The target is the TfoX N-terminal domain-containing protein from Steroidobacter agaridevorans.

Target sequence: MTRRTSKQDEFVEFVLEQMASAGQVRARRMFGGYGIYLAEHFVAIILNEKLFLKTDDSTQPEFEARGLKPLVFRMKTKQIPARYFEAPPEVFDDPEEMTRWLQLARTAAVRAKQDRKVRRAVEARSRGHKS

Starting binder sequence: QAVIDVGAIPFPPDYDSDPDLEEPMLDVAEAVLRFARREIRRDPRKLRALRRQYRRMLASGLSRRGAMAFFSAAWRLIQ

Here is the predicted structure of the unmutated complex.
């Protein structure tokens, strides 16, 4: 038995094929599963043969309206909902649907990156102006 | 329900050298901070200190020491 033919590895290969028309996608191991980049943007997590797409306050309602569940971060006994939600099942049958939902995830990633850039600039300015 | 277990020291030994981990680890930290702010309002000094650790971690990038400081503070605060 080889480690390279696990169910998780097969699922990742399938998902990457479904994503191929959306742009340059790559996966790498993290969190006991895989993280997925679309170009320079971190957009998705694969865990336990499920795909989770990055969300933010603007995109999350569309996932919730579909009854899609969040990935959970657990710290001690507390379950902390992540801003990563199940992909709807049609993305696995239709690459155009995968592309559309990945663009929502890219938009959330771009906004998160921009928000962090602003926060870094504010923090640097505060340190530079105060003794 | 898929679950990622976040410990007090969740980072692999080579964390500081892997730029691919910055965005996902900041997503974890921000989720933890949002949770702490919503659920743990009884200790505003500890919440303020945790937010300060987040800002320092964000300003320093992927520093393992900064991330460990943030997650250790969060671990102590979250019951």
């Amino acid at each position: 038995m080889t480690r390279r033919t696990s169910k998780q590895d097969e699922f990742v290969e399938f998902v990457l094929e479904q994503m191929a028309s959306a742009g340059q996608v790559r996966a790498r191991r993290m969190f006991g599963g895989y993280g997925i980049y679309l170009a320079e943007h971190f957009v998705a997590i694969i865990l336990n043969e499920k795909l989770f797409l990055k969300t933010d306050d603007s995109t999350q309602p569309e996932f919730e309206a579909r009854g899609l569940k969040p990935l959970v971060f657990r710290m001690k006994t507390k379950q902390i909902p992540a801003r990563y939600f199940e992909a709807p099942p049609e993305v696995f049958d239709d690459p155009e649907e995968m592309t559309r939902w990945l663009q929502l995830a890219r938009t959330a990633a771009v906004r998160a990156k921009q928000d962090r850039k602003v926060r870094r600039a504010v923090e640097a300015r505060s340190r530079g102006h105060k003794s | 329900q898929a679950v990622i277990d976040v410990g007090a020291i969740p980072f692999p030994p080579d964390y500081d050298s892997d730029p691919d981990l910055e965005e996902p680890m900041l997503d974890v930290a921000e989720a933890v901070l949002r949770f702490a702010r919503r659920e743990i309002r009884r200790d505003p000094r500890k919440l303020r200190a945790l937010r300060r650790q987040y800002r320092r971690m964000l300003a320093s990038g992927l520093s393992r020491r900064g991330a460990m400081a943030f997650f250790s503070a969060a671990w102590r605060l979250i019951q």

Every structure and effect described here is computed, not measured.

## Trial 1

Val28Leu + Tyr54Met lowers predicted affinity, so the starting binder remains the working design. In the binder's first helix, Leu28 lies against target Phe73 as valine does. In the second, Met54 cannot replace the tyrosine's hydrogen bond to target Arg119. That loss may matter, but the changes are not tested separately.

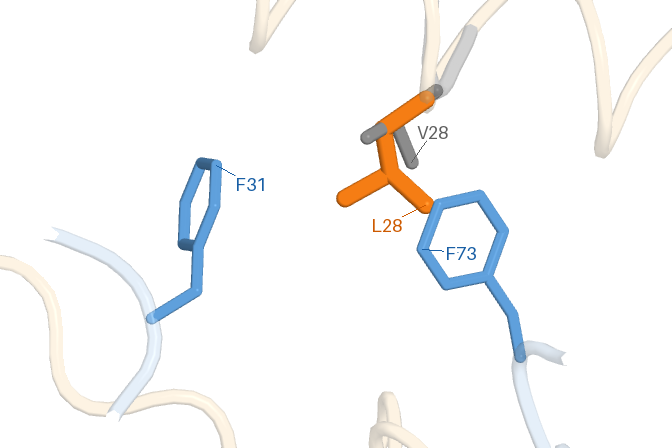
Val28Leu near target Phe31 and Phe73, with the old side chain gray, the new one orange and target residues blue. Throughout, dashed lines are the polar contacts of just the one model drawn; the description keeps to bonds found in a majority of the models.

## Trial 2

Ala74Glu + Gln79Glu is predicted to be strongly deleterious and is rejected. Glu74, in the binder's third helix, still meets target Met75, placing a charge against a nonpolar side chain, which may be costly. The terminal Glu79 loses glutamine's faint contact with target Lys76, Thr77 and Lys78, and binder Trp75 loses a hydrogen bond to target Lys76.

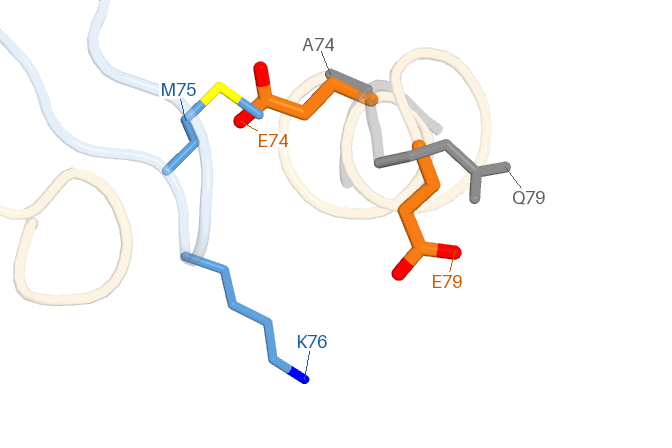
Ala74Glu and Gln79Glu with target Met75 and Lys76.

## Trial 3

With Asp20Val + Glu30Tyr, predicted affinity falls sharply, and the pair is discarded. Both changes remove acids from the binder's first helix. Val20 keeps contact with target Tyr37 but loses the salt bridges to Arg26 and Arg28. Tyr30 rests against target Arg119 instead of pairing with Arg116 and Arg119. The cost may come from weakening both sites together, although neither change is isolated.

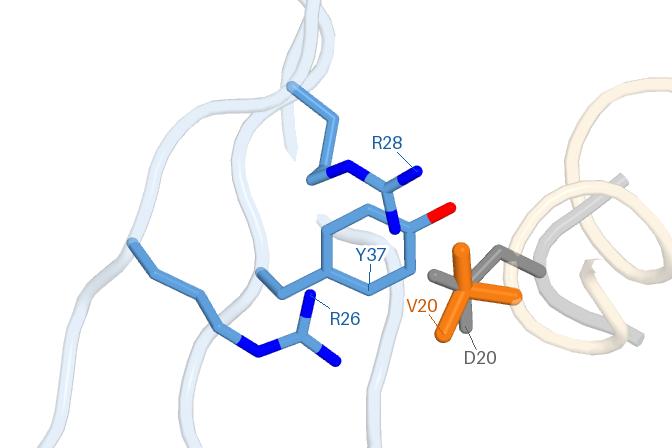
Asp20Val with target Arg26, Arg28 and Tyr37.

## Trial 4

Predicted affinity falls with Glu23Leu, which is not kept. In the binder's first helix, glutamate forms a hydrogen bond to the backbone of target Phe42 and a salt bridge with Lys113. Leucine retains only the packing on Phe42, suggesting that this site favors a polar tip.

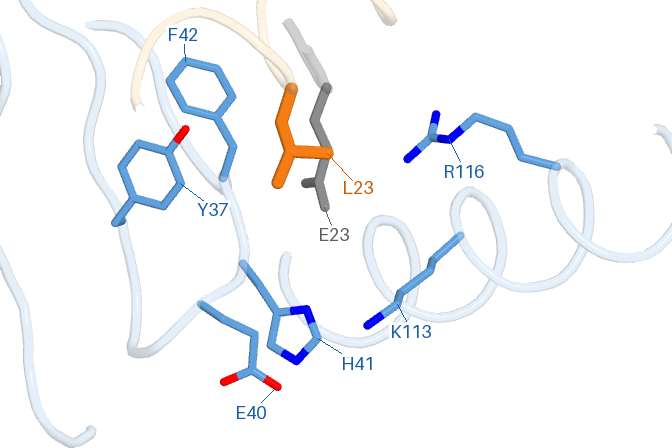
Glu23Leu near target Tyr37, Phe42, Lys113 and Arg116.

## Trial 5

Glu22Gln + Ala59Asn is predicted to be neutral, and the working design stands. Binder Gln22 gives up a salt bridge with target Arg120. Asn59, in the second helix, grazes target Glu123 and Arg127 as alanine does, and also brushes Arg120. Both positions appear peripheral.

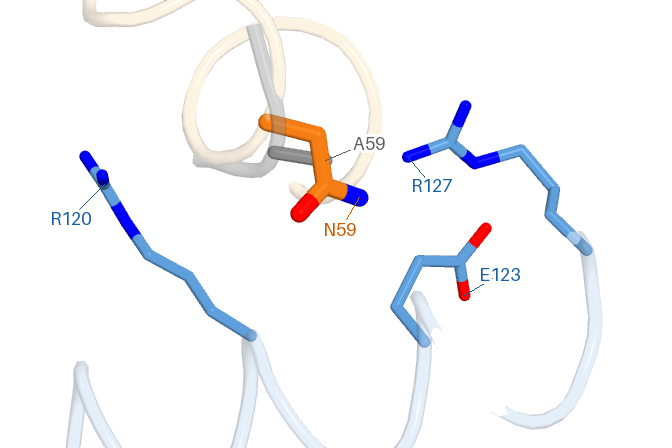
Ala59Asn with target Arg120, Glu123 and Arg127.

## Trial 6

Glu22Trp leaves predicted affinity about level and is not adopted. The binder's new indole ring only skims target Arg120. Two very different replacements now remove this salt bridge without evident cost, so it probably contributes little.

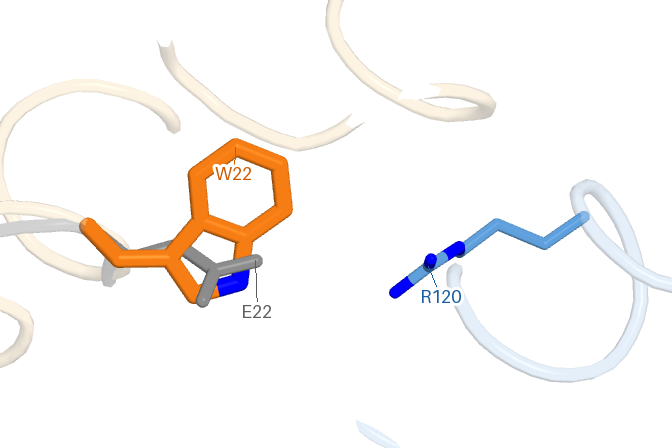
Glu22Trp beside target Arg120.

## Trial 7

Glu23Leu + Val28Ala is predicted to be deleterious and is dropped. Binder Leu23 again loses the polar links to target Phe42 and Lys113, while the smaller Ala28 still reaches target Phe73. Glu23Leu is unfavorable alone and could account for the result.

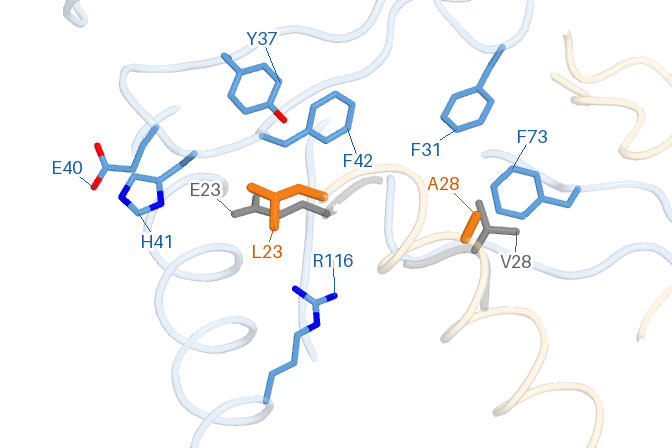
Glu23Leu and Val28Ala near target Phe31, Phe42, Phe73 and Arg116.

## Trial 8

Ala2Phe reduces predicted affinity, so alanine stays. This residue, just before the binder's short strand, touches target Phe52 and forms a backbone hydrogen bond with Val72. Phenylalanine keeps both interactions and also reaches target Leu47, Asn48 and Lys50. The contacts do not explain the decline, but show that touching more of the target need not help.

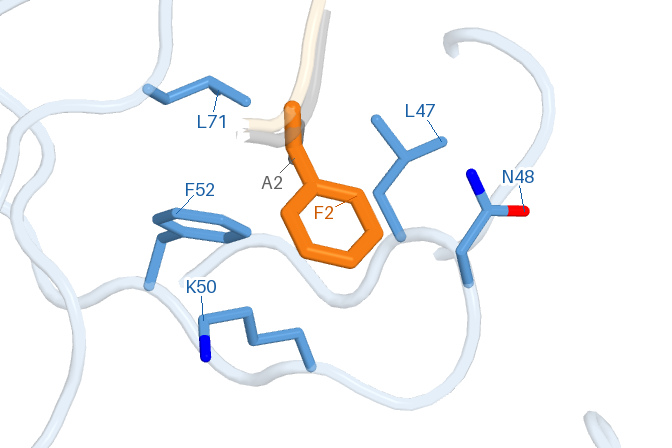
Ala2Phe with target Leu47, Asn48, Lys50, Phe52 and Leu71.

## Trial 9

Glu30Phe has no clear effect on predicted affinity and is not retained. The binder loses its salt bridges to target Arg116 and Arg119, and the ring makes only glancing contact with Arg119. New contacts elsewhere, including binder Glu39 with target Lys78, may compensate. Losing this acid is therefore unlikely to explain trial 3 by itself.

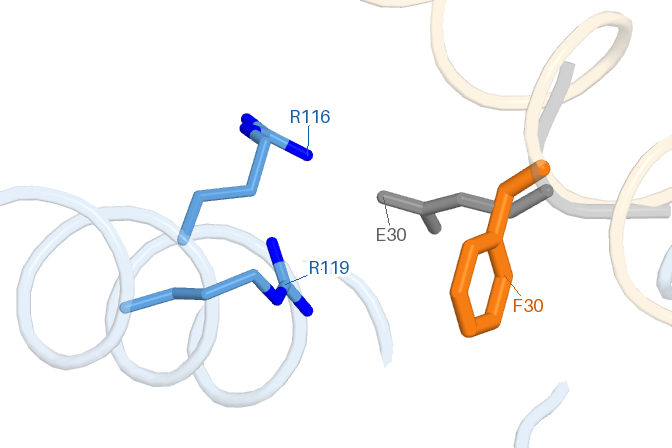
Glu30Phe with target Arg116 and Arg119.

## Trial 10

The predicted effect of Ala31Ser is neutral, and the working design keeps alanine. Both residues pack from the binder's first helix onto target Phe73. Serine is only slightly larger, which probably lets its hydroxyl fit.

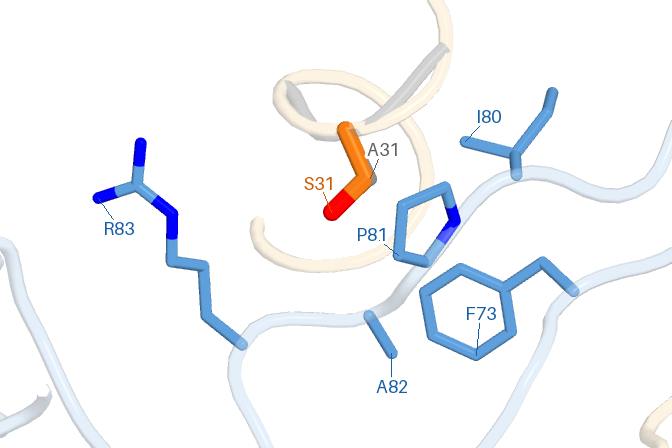
Ala31Ser near target Phe73, Ile80, Pro81, Ala82 and Arg83.

## Trial 11

Predicted affinity holds steady with Val32Leu, which is not carried forward. Either hydrophobic side chain contacts target Met75. Binder Ala74 loses its own contact with that methionine, so the extra bulk may merely redistribute the packing.

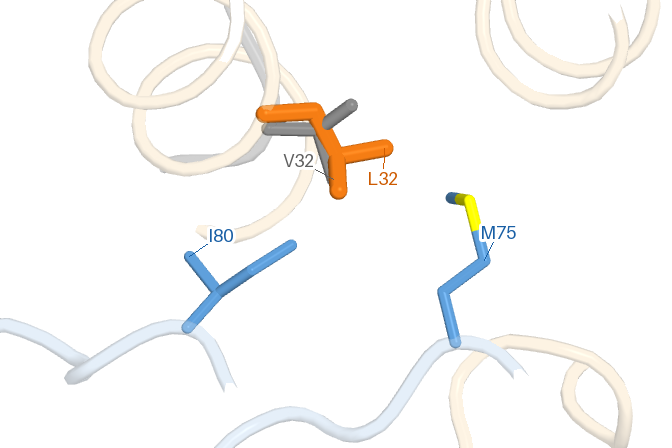
Val32Leu with target Met75 and Ile80.

## Trial 12

Arg34Tyr lowers predicted affinity and is rejected. Binder Arg34, in the first helix, lies against target Arg83 despite their like charges, whereas tyrosine finds no stable partner. Arginines can stack through their flat guanidinium groups, so this contact may be worth more than the repulsion it brings.

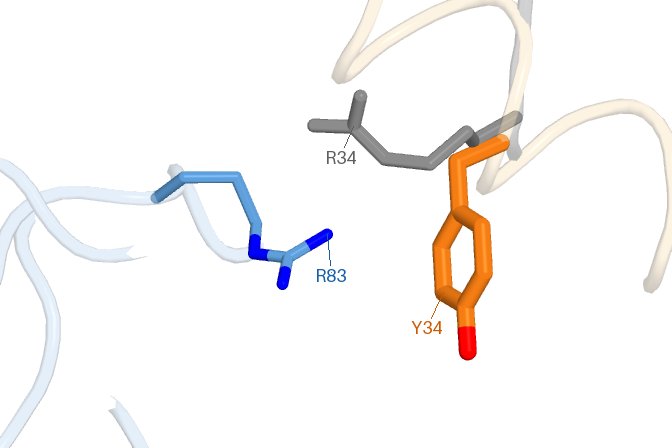
Arg34Tyr beside target Arg83.

## Trial 13

Gly7Phe + Asp14Asn is predicted to be beneficial and becomes the working design. Both changes lie in the loop after the binder's strand. Glycine has no lasting target contact, but Phe7 packs against target Met75 and Lys76, whose long side chains offer nonpolar surface. Position 14 stays off the interface. Binder Pro10 also gains contact with target Phe31, and binder Phe35 with target Met75. The new ring is the likelier cause, though the pair is not separated.

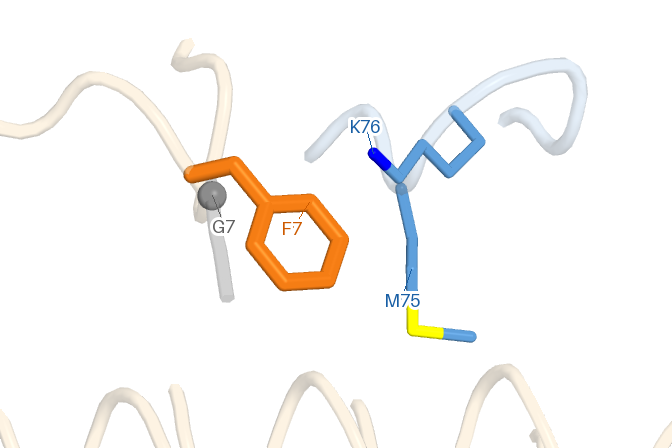
Gly7Phe with target Met75 and Lys76.

## Trial 14

Predicted affinity rises with Leu21Trp, which joins Phe7 and Asn14 in the working design. Near the start of the binder's first helix, leucine contacts only target Met30, while tryptophan spans Met30 and Phe31. Other contacts are unchanged, so broader coverage of this hydrophobic patch plausibly explains the gain.

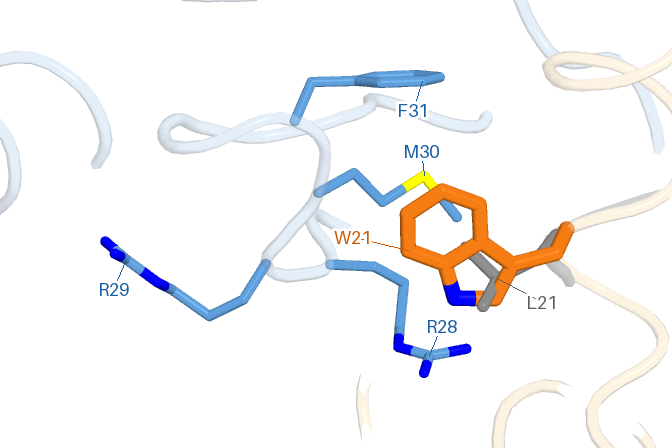
Leu21Trp with target Arg28, Arg29, Met30 and Phe31.

## Trial 15

Pro24Ala makes little difference to predicted affinity, and proline stays. Binder Ala24 keeps contact with target Phe31 and Phe42 but no longer reaches Met30. Binder Trp21 also covers that methionine, which may soften the loss.

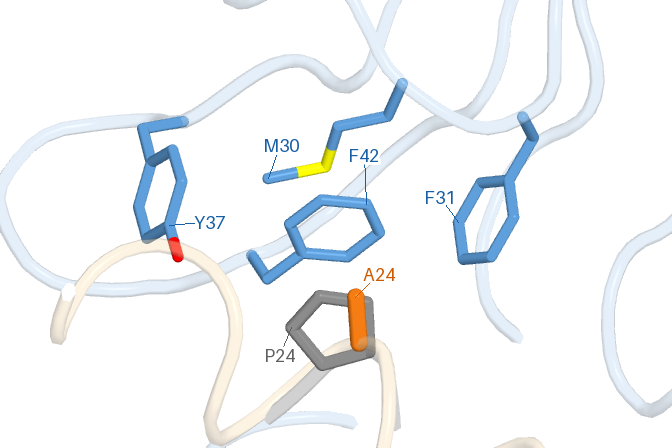
Pro24Ala with target Met30, Phe31, Tyr37 and Phe42.

## Trial 16

Asp20Met is predicted to be neutral and is not adopted. Binder Met20 loses the salt bridges to target Arg26 and Arg28, but lies along both arginines and preserves the packing and hydrogen bond with Tyr37. Packing may thus substitute for charge here. The shorter valine of trial 3 reaches neither arginine, although it is tested with a second change and in an earlier design.

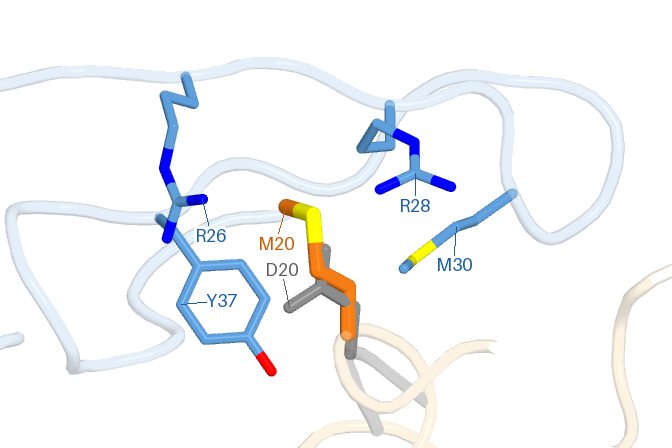
Asp20Met with target Arg26, Arg28, Met30 and Tyr37.

## Trial 17

With Asp27Trp + Phe71Leu, predicted affinity is essentially unchanged, as is the working design. Binder Asp27 forms salt bridges with target Lys54 and Arg116 and a hydrogen bond with Tyr84. Tryptophan instead packs among target Phe31, Phe42, Ile45, Leu71, Phe73, Ala82 and Tyr84, and hydrogen-bonds to the Ala82 backbone. Binder position 71 only brushes target Met75 with either side chain. The hydrophobic gain may roughly offset the polar loss.

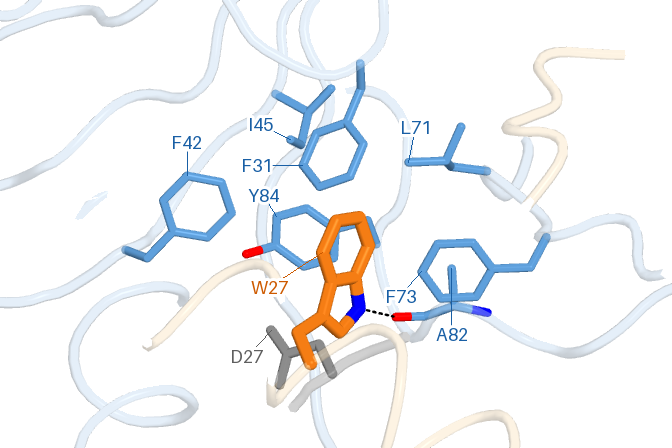
Asp27Trp with target Phe31, Phe42, Ile45, Leu71, Phe73, Ala82 and Tyr84.

## Trial 18

Gln1Ser + Val6Phe is predicted to be deleterious and is discarded. Binder Ser1 loses glutamine's packing on target Val72. At the end of the binder's strand, Phe6 contacts target Phe31 and Phe73, giving up valine's backbone hydrogen bond with Arg74 and its packing on Arg74 and Met75. Binder Phe7 also loses contact with target Lys76. The bulky ring may disturb the strand pairing, but its effect is not isolated.

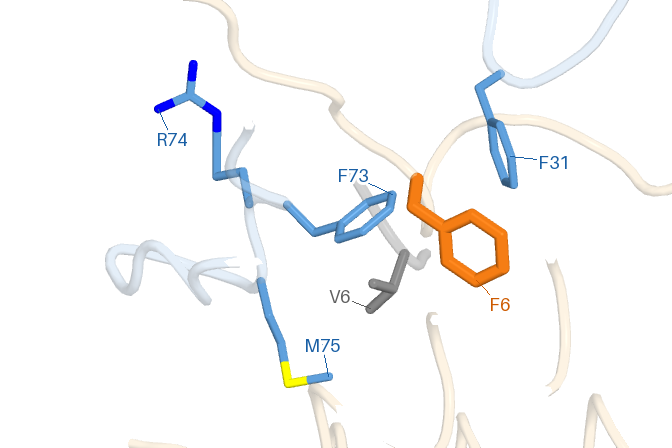
Val6Phe with target Phe31, Phe73, Arg74 and Met75.

## Final design

The best design is that of trial 14, carrying Gly7Phe + Asp14Asn + Leu21Trp. Its predicted affinity is far higher than that of the starting binder, and its interface is modelled with confidence.

Final binder sequence: QAVIDVFAIPFPPNYDSDPDWEEPMLDVAEAVLRFARREIRRDPRKLRALRRQYRRMLASGLSRRGAMAFFSAAWRLIQ

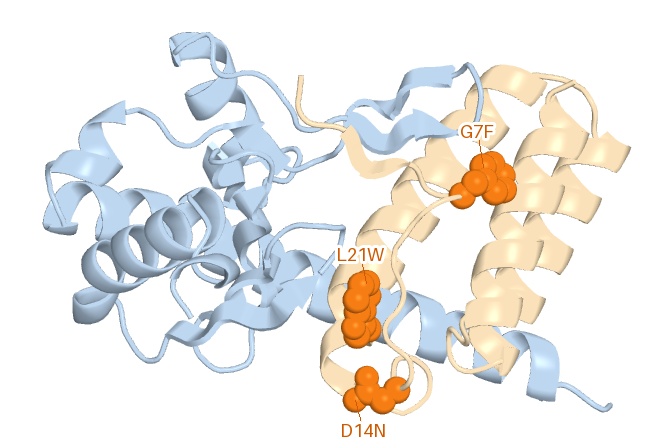
The final complex, with the target pale blue, the binder pale orange and side chains that differ from the start as orange spheres.

## What the predictions favor

The predictions favor a binder that pairs its backbone with target Val72 and Arg74, through positions 2, 4 and 6, and covers the hydrophobic surface of target Met30, Phe31, Phe73 and Met75. Both improvements add an aromatic ring to this surface: Trp21 over target Met30 and Phe31, and Phe7, introduced together with Asn14, over target Met75 and Lys76. Binder Ile4, Val28, Ala31, Val32, Phe35 and Trp75 supply further nonpolar packing.

Among the binder's charged residues, Glu23 is preferred to leucine and Arg34 to tyrosine. The acids at 22 and 30 are individually replaceable. Positions 20 and 27 appear to accept either an acid or a side chain large enough to pack in its place. Small changes at 24, 31 and 32 are tolerated without predicted gain.

The predictions argue against phenylalanine at binder position 2. From paired changes, they also caution against phenylalanine at 6, losing Tyr54, placing acids at 74 and 79, and combining Val20 with Tyr30.